# Editing a nanobody against a DUF2007 domain-containing protein

The target is a DUF2007 domain-containing protein from Alphaproteobacteria: MIEVHRTNDPVEMSFVQAVLKEAGIKTFVTDDQTSSLYGGSLKQLRPRLMVADDDAEEAKRLLKEAFAEIAKSEGA

The starting nanobody, numbered sequentially along its chain, is: EVQLVESGGGLVQPGRSLTLSCAASGFTVSTYLMGWYRQAPGKQRELVAAIAGKITAYADSVKGRFTISRDNAKNSIYLQMNSLRPEDTALYYCAALNLPRSVSYWGQGTQVTVSS

The two are predicted to dock like this:
């Protein structure tokens, strides 16, 4: 299992999971229950998005491409 | 000041269609991760659809029925909802994430009720 993303933000986590799912990449979130408790009790843990080792390079490329598209707001 | 204003909700019969709109101000929608979320009473808020750049993603429960789109000229995103079912009844929220600042924003929500 390889970590490909980490975030406290539920919008960000939902998006990255959905992007990888659309590409057929199975995802696993560690500390998801702790992230819920973080909103109430535990404040130091951040959910990690994990994928199988074989999927890690593709997952990283897809996420990098998705985030680069957002950062490239250079519409003429 | 960032604002997201949802509109287009209402009461509709099962099998009908509805289009939600989310008008953004204070930022450009093409530079943010944008999405639609919904929350039914007593349930957790769930992702319905998201768009970032050319990439779109959908919840399994709505795939094939709902379509997210973005209109940069109007600085808005939309959710086309077809073949509505009673289980689609929820308060629908527009959300935006500013990735450089790691800050997310939420609208006030628009109610969609699907009932015969």

Every structure and every change in binding described here is predicted, and none is measured.

## Step 1: A57V, L97H, N98S and P100R

What happens when a larger side chain in the binder's CDR2 loop accompanies three CDR3 edits?

Predicted affinity is higher, and all four edits carry forward. His97 keeps the leucine's packing against target Asp9, Val11 and Glu12 while adding hydrogen bonds to both acids. Where Ala57 reaches only target Ala18, Val57 also meets Phe15, Val19 and Glu22. Ser98 and Arg100 make little or no contact. The new bonds and wider packing plausibly outweigh a lost salt bridge from binder Lys63 to target Glu22.

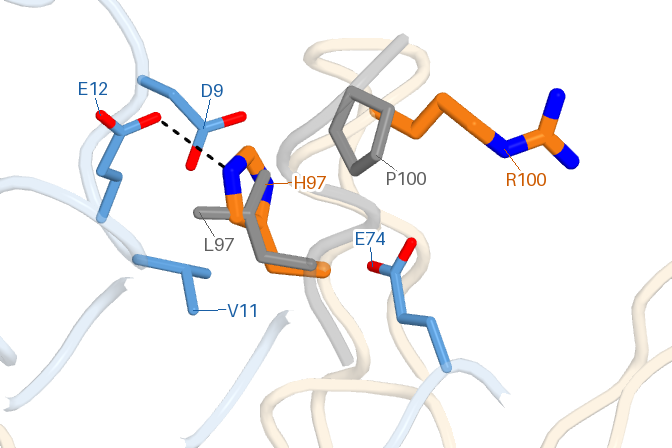
L97H and P100R near target Asp9, Val11, Glu12 and Glu74, with old side chains gray, new ones orange and target residues blue. Here and below, any dashes link polar atoms that lie close in one sampled model; the text goes by what most predictions agree on, which may be fewer bonds.

## Step 2: T31D, L33S, Y58F and R100F

How does the binder fare with aspartate and serine in CDR1 and a phenylalanine in each of the other loops?

Its predicted affinity is lower, so the edits are dropped. No reliable pose emerges to explain why. Judging from the old contacts, serine may be too small to replace Leu33 against target Phe15, and Asp31 may repel target Glu74.

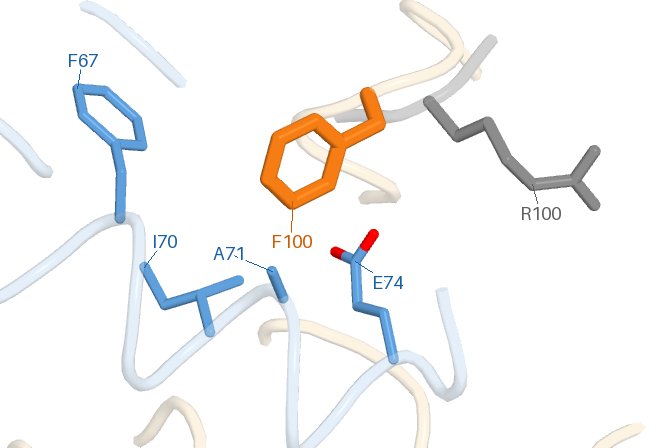
R100F with target Phe67, Ile70, Ala71 and Glu74.

## Step 3: I55V, V57I, L99K and S104N

What if isoleucine and valine trade places in CDR2 while CDR3 takes lysine and asparagine?

Predicted affinity is far lower, leaving the step 1 design in place. The variant cannot be positioned with confidence. Binder Leu99 lies against target Glu12, Phe67 and Ile70, so lysine might bring charge into a largely nonpolar site, although the other three edits also alter contact residues.

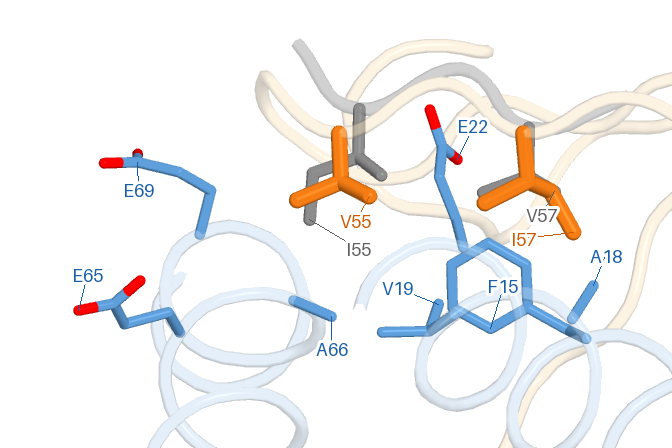
V57I and I55V with target Phe15, Ala18, Val19 and Ala66.

## Step 4: S30Q and T31S

Do two polar exchanges in CDR1 matter?

Predicted affinity is about the same, and neither is kept. Gln30 only grazes target Ser73, as the serine does. Ser31 retains the threonine's contact with target Glu74 but loses Ser73. This edge of the interface seems tolerant of modest polar changes.

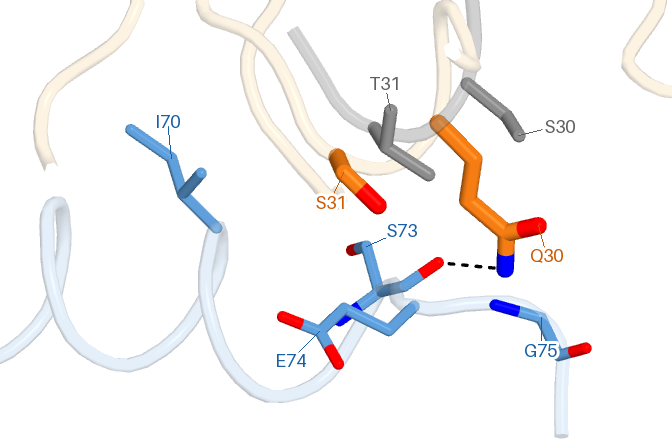
T31S and S30Q beside target Ser73 and Glu74.

## Step 5: S30Y and L33M

What do an aromatic ring and a flexible methionine do in CDR1?

They leave predicted affinity essentially unchanged, so the step 1 design stays. Tyr30 rests more fully on target Ser73 than serine does, and Met33 adds target Val11 to the leucine's contact with Phe15. Extra contact alone evidently need not improve a design.

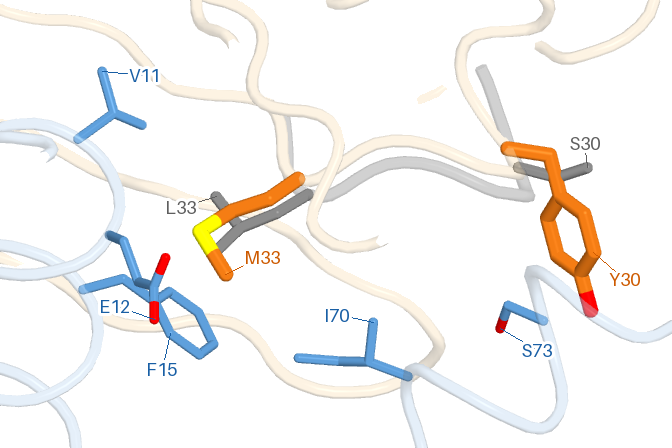
L33M and S30Y with target Val11, Phe15 and Ser73.

## Step 6: G53A and L99F

What follows from adding a methyl group in CDR2 and an aromatic ring in CDR3?

Predicted affinity is far higher, making this the best design so far. Phe99 keeps the leucine's contacts with target Glu12, Phe67 and Ile70 and also reaches Phe15. Ala53 settles against target Glu69 and Ile70, whereas glycine merely brushes Ser73. Binder Lys63 also regains its salt bridge. The two edits probably fill the nonpolar surface between the target's helices more completely, though their shares cannot be separated.

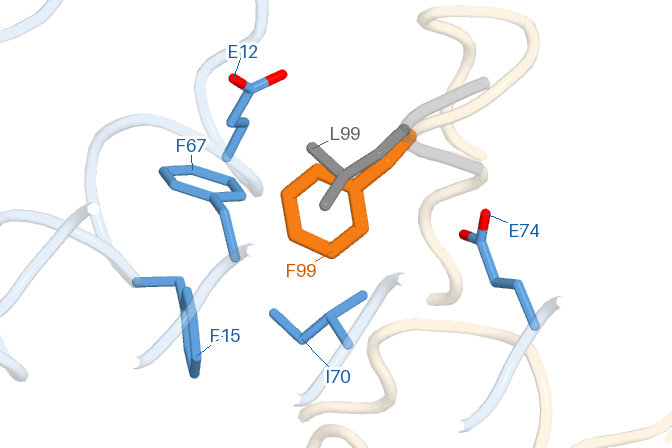
L99F among target Glu12, Phe15, Phe67 and Ile70.

## Step 7: T31R, A53G, T56I and V57A

What if two CDR2 positions revert while arginine enters CDR1 and isoleucine enters CDR2?

The result is lower predicted affinity, and the step 6 design stands. Ala57 holds only target Ala18, giving up Phe15, Val19 and Glu22, and Gly53 loses target Ile70. Arg31 gains a hydrogen bond to the backbone of target Glu74, apparently too little to offset the thinner packing.

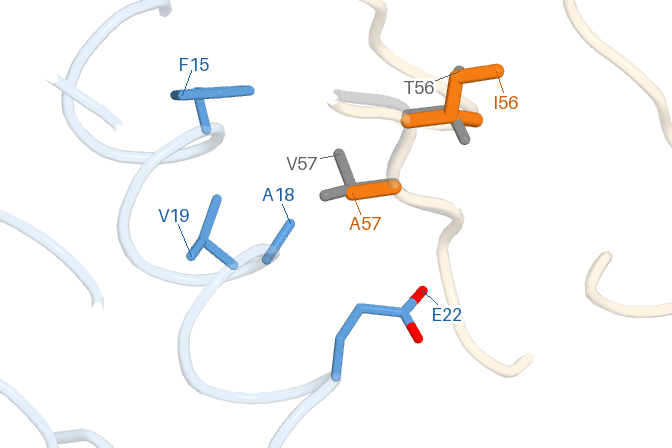
V57A and T56I with target Phe15, Ala18, Val19 and Glu22.

## Step 8: A53S, K54R, T56I and V103E

How do three CDR2 edits combine with a glutamate in CDR3?

Predicted affinity holds roughly level, and the edits are set aside. Ser53 forms a hydrogen bond to target Glu69, and Arg54 turns the lysine's faint contact with that acid into a salt bridge. However, position 53 loses target Ile70, while binder Ile56 and Glu103 hardly engage. Exposed polar bonds compete with water, which may limit their value.

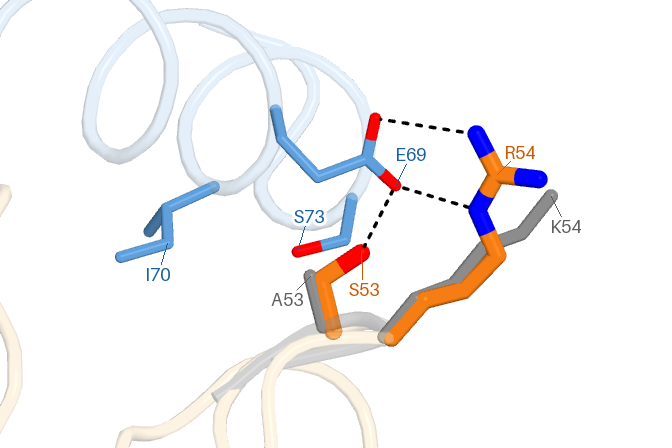
A53S and K54R beside target Glu69, Ile70 and Ser73.

## Step 9: L33F, K54R and F99W

What does a larger side chain in each of the three loops do?

Predicted affinity is far lower, and the step 6 design remains. Phe33 still meets target Val11 and Phe15, Trp99 keeps the phenylalanine's packing partners, and Arg54 pairs with target Glu69. The contacts do not readily explain so large a drop. Crowding around target Phe15 is one possibility, and binder Ala53 does lose its contact with target Ile70.

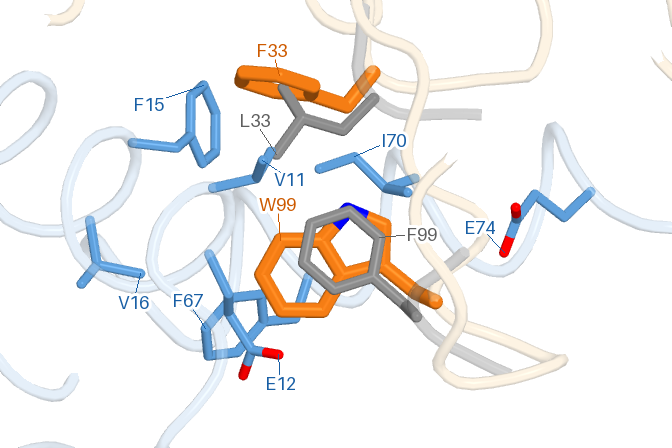
F99W and L33F with target Val11, Phe15, Phe67 and Ile70.

## Step 10: K54R, T56I, S102H and V103P

How do K54R and T56I fare alongside histidine and proline in CDR3?

This combination has lower predicted affinity and is discarded. Arg54 again bridges to target Glu69, but positions 102 and 103 lose their light contact with target Asp9, and binder Tyr58 loses a backbone hydrogen bond to target Glu22. Proline restricts the backbone and may also reshape CDR3.

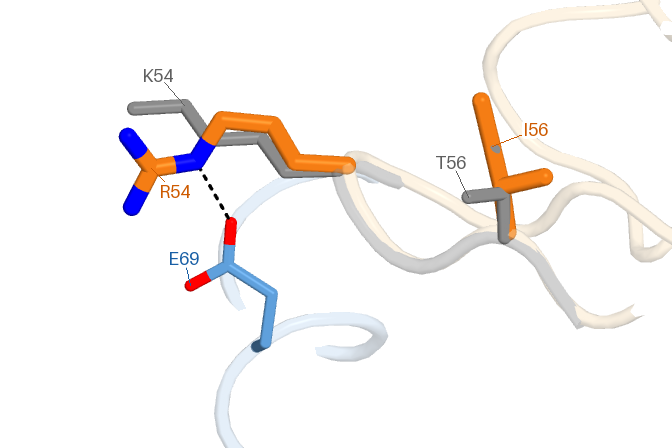
K54R and T56I with target Glu69.

## Step 11: Y32W, K54R and T56I

How does the same CDR2 pair fare alongside tryptophan in CDR1?

Predicted affinity is higher, and all three edits join the best design so far. Tyr32 has no stable contact, whereas Trp32 lies against target Glu74, which also gains hydrogen bonds from binder Ser98 and the Phe99 backbone. Arg54 only skims target Glu69, and Ile56 makes no lasting contact. The gain plausibly arises around Glu74, though Y32W is not tested alone.

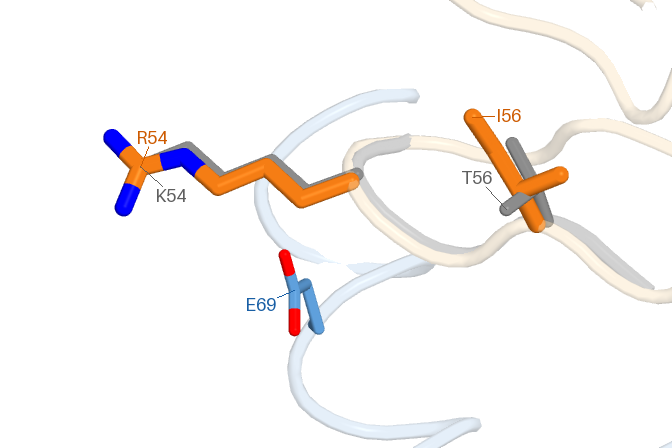
K54R and T56I, shown with target Glu69.

## Step 12: T31R, W32Y and V57A

What happens when CDR1 takes arginine and positions 32 and 57 return to their starting residues?

Predicted affinity comes out lower, so the step 11 design is retained. Tyr32 loses the tryptophan's contact with target Glu74, and Ala57 again touches only target Ala18. Arg31 bonds to the backbone of that Glu74. The result echoes step 7, but since both steps combine T31R with V57A, either could contribute.

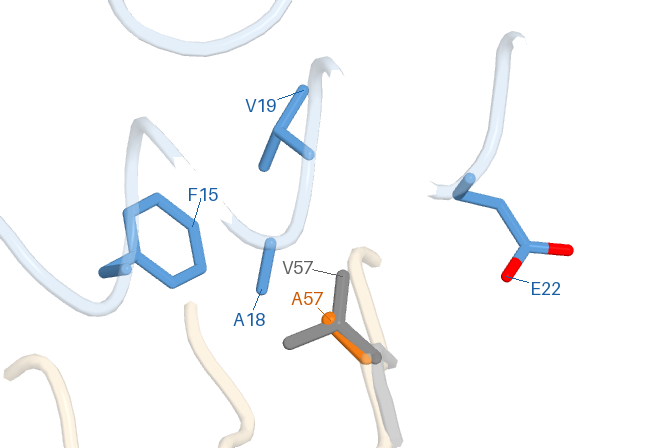
V57A facing target Phe15, Ala18, Val19 and Glu22.

## Step 13: A53Y, H97P, F99L and R100Y

What comes of a tyrosine in CDR2 and three replacements in CDR3?

Predicted affinity is far lower, and none is adopted. With the pose uncertain, only the old contacts offer clues. Proline cannot reproduce the hydrogen bonds from the His97 side chain to target Asp9 and Glu12, Leu99 may lose target Phe15, and Tyr53 may be too bulky beside target Glu69.

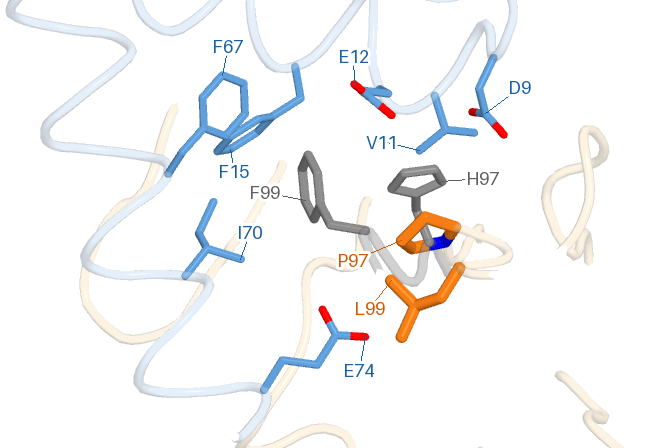
F99L and H97P laid onto the earlier design's pose, with target Asp9, Glu12, Phe15 and Phe67.

## Step 14: R54Y, I55W, A95P and R100T

How does the binder respond to two aromatics in CDR2, with proline and threonine in CDR3?

Its predicted affinity is far lower, and the edits are rejected. Tyr54 and Thr100 gain hydrogen bonds to target Glu65 and Glu74, respectively. But Trp55 exchanges the isoleucine's contacts with target Glu69 and Ile70 for Val19 and Glu65, while binder Val57 loses target Phe15 and Glu22. Tryptophan may disturb the fit of CDR2, and Pro95, against target Val11, may strain the base of CDR3.

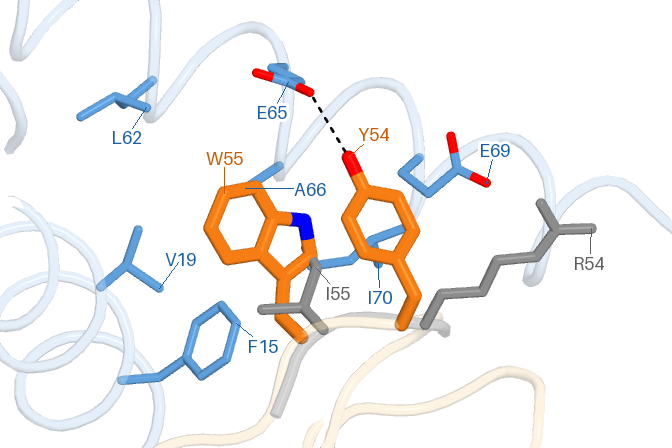
I55W and R54Y with target Phe15, Val19, Glu65 and Glu69.

## Step 15: V57F, S98R, S102V and V103I

What if CDR2 position 57 and three CDR3 residues all grow?

Far lower predicted affinity follows, and the step 11 design stays. No dependable pose is available. Phenylalanine may overfill the space Val57 occupies against target Ala18 and Val19, and arginine may disrupt the hydrogen bond from Ser98 to target Glu74.

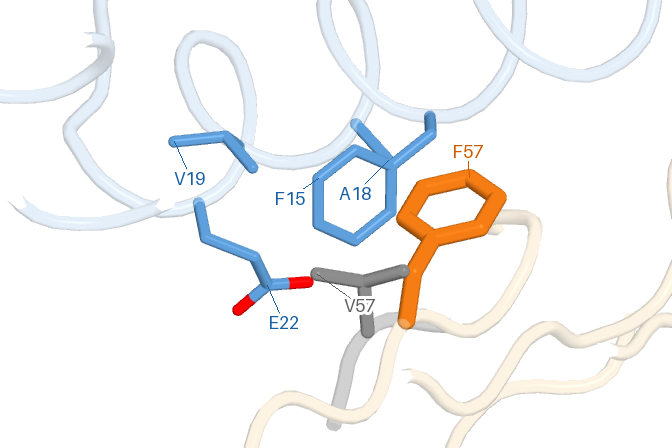
V57F with target Phe15, Ala18, Val19 and Glu22.

## Step 16: I55Y and F99V

What is the effect of adding a ring in CDR2 and removing one from CDR3?

Predicted affinity is lower, so neither edit carries forward. Val99 retains target Phe67 and Ile70 and picks up Ala71, but no longer reaches Glu12 or Phe15. Tyr55 loses the isoleucine's contact with target Ile70. Valine seems too short to span both target helices as phenylalanine does.

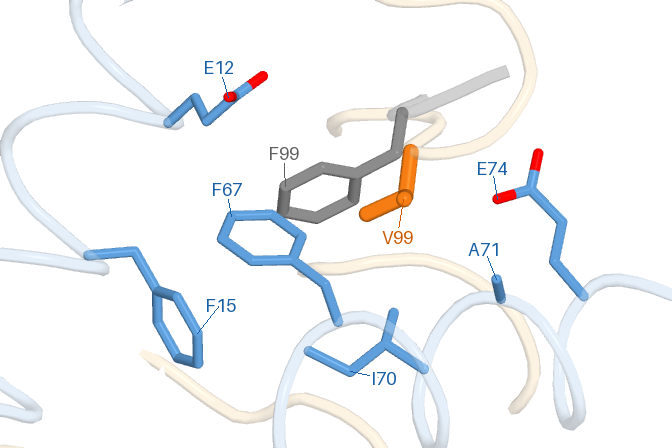
F99V among target Glu12, Phe15, Phe67, Ile70 and Ala71.

## Step 17: S30R, T31Q, A52D and S98D

How do longer polar residues in CDR1 combine with aspartates in CDR2 and CDR3?

They give far lower predicted affinity and are dropped. Ala52 sits against target Phe15 and Ile70, which Asp52 scarcely reaches, probably because burying charge there is costly. Asp98 loses the serine's hydrogen bond to target Glu74, consistent with repulsion between acids. Gln31 keeps its contact with target Ser73, but position 30 loses its backbone bond there.

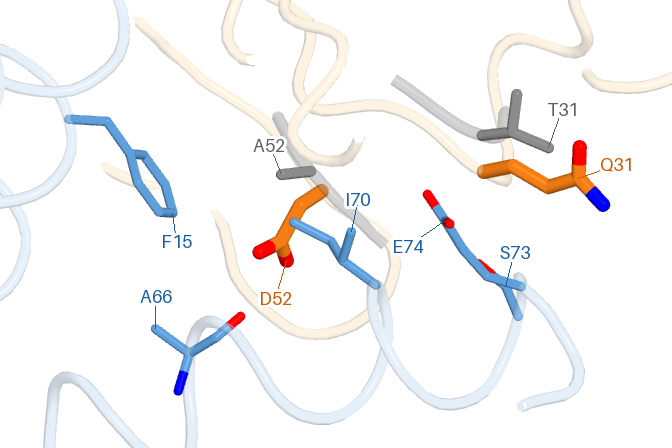
T31Q and A52D with target Phe15, Ile70 and Ser73.

## Step 18: T31Y, R54H and H97A

What happens with tyrosine in CDR1, histidine in CDR2 and alanine in CDR3?

Predicted affinity is far lower, and the edits are not kept. Ala97 touches only target Val11, forfeiting the histidine's hydrogen bonds to Asp9 and Glu12. Position 31 shifts from target Ser73 to Ala76, while His54 stays peripheral. The missing bonds are a likely cause, though binder Trp32, Leu33 and Val57 lose contacts too.

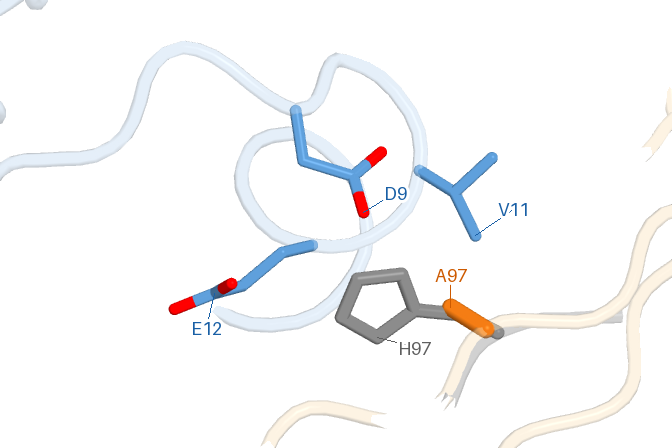
H97A beside target Asp9, Val11 and Glu12.

## The final design and what the target favors

The step 11 design is the best overall, with far higher predicted affinity than the start. It carries Y32W, G53A, K54R, T56I, A57V, L97H, N98S, L99F and P100R.

Its sequence is: EVQLVESGGGLVQPGRSLTLSCAASGFTVSTWLMGWYRQAPGKQRELVAAIAARIIVYADSVKGRFTISRDNAKNSIYLQMNSLRPEDTALYYCAAHSFRRSVSYWGQGTQVTVSS

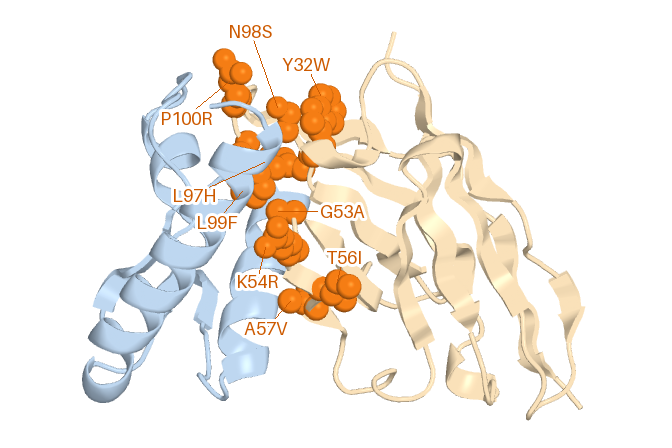
The final complex, with the target pale blue, the binder pale orange and side chains that differ from the start as orange spheres.

The predictions favor closely fitted nonpolar side chains around target Phe15, Val19, Phe67 and Ile70. On the binder, that means phenylalanine at 99, medium aliphatic residues at 33, 55 and 57, and alanines at 52 and 53.

Around this center, they favor partners for the target's acids: binder His97 for target Asp9 and Glu12, and binder Trp32 and Ser98 for target Glu74. The unedited framework also takes part, with Tyr37, Leu47 and Trp106 covering target Val11 and Ser14, and binder Asp60 and Lys63 pairing with target Lys21 and Glu22.

Designs rank lower when they put charge at binder position 52 or 99, place larger aromatics at 33, 55, 57 or 99, shrink 57 or 99, remove His97, or add proline to CDR3. Extra polar bonds to target Glu69 bring no evident benefit. Because every step combines edits, these preferences are inferences from groups of changes.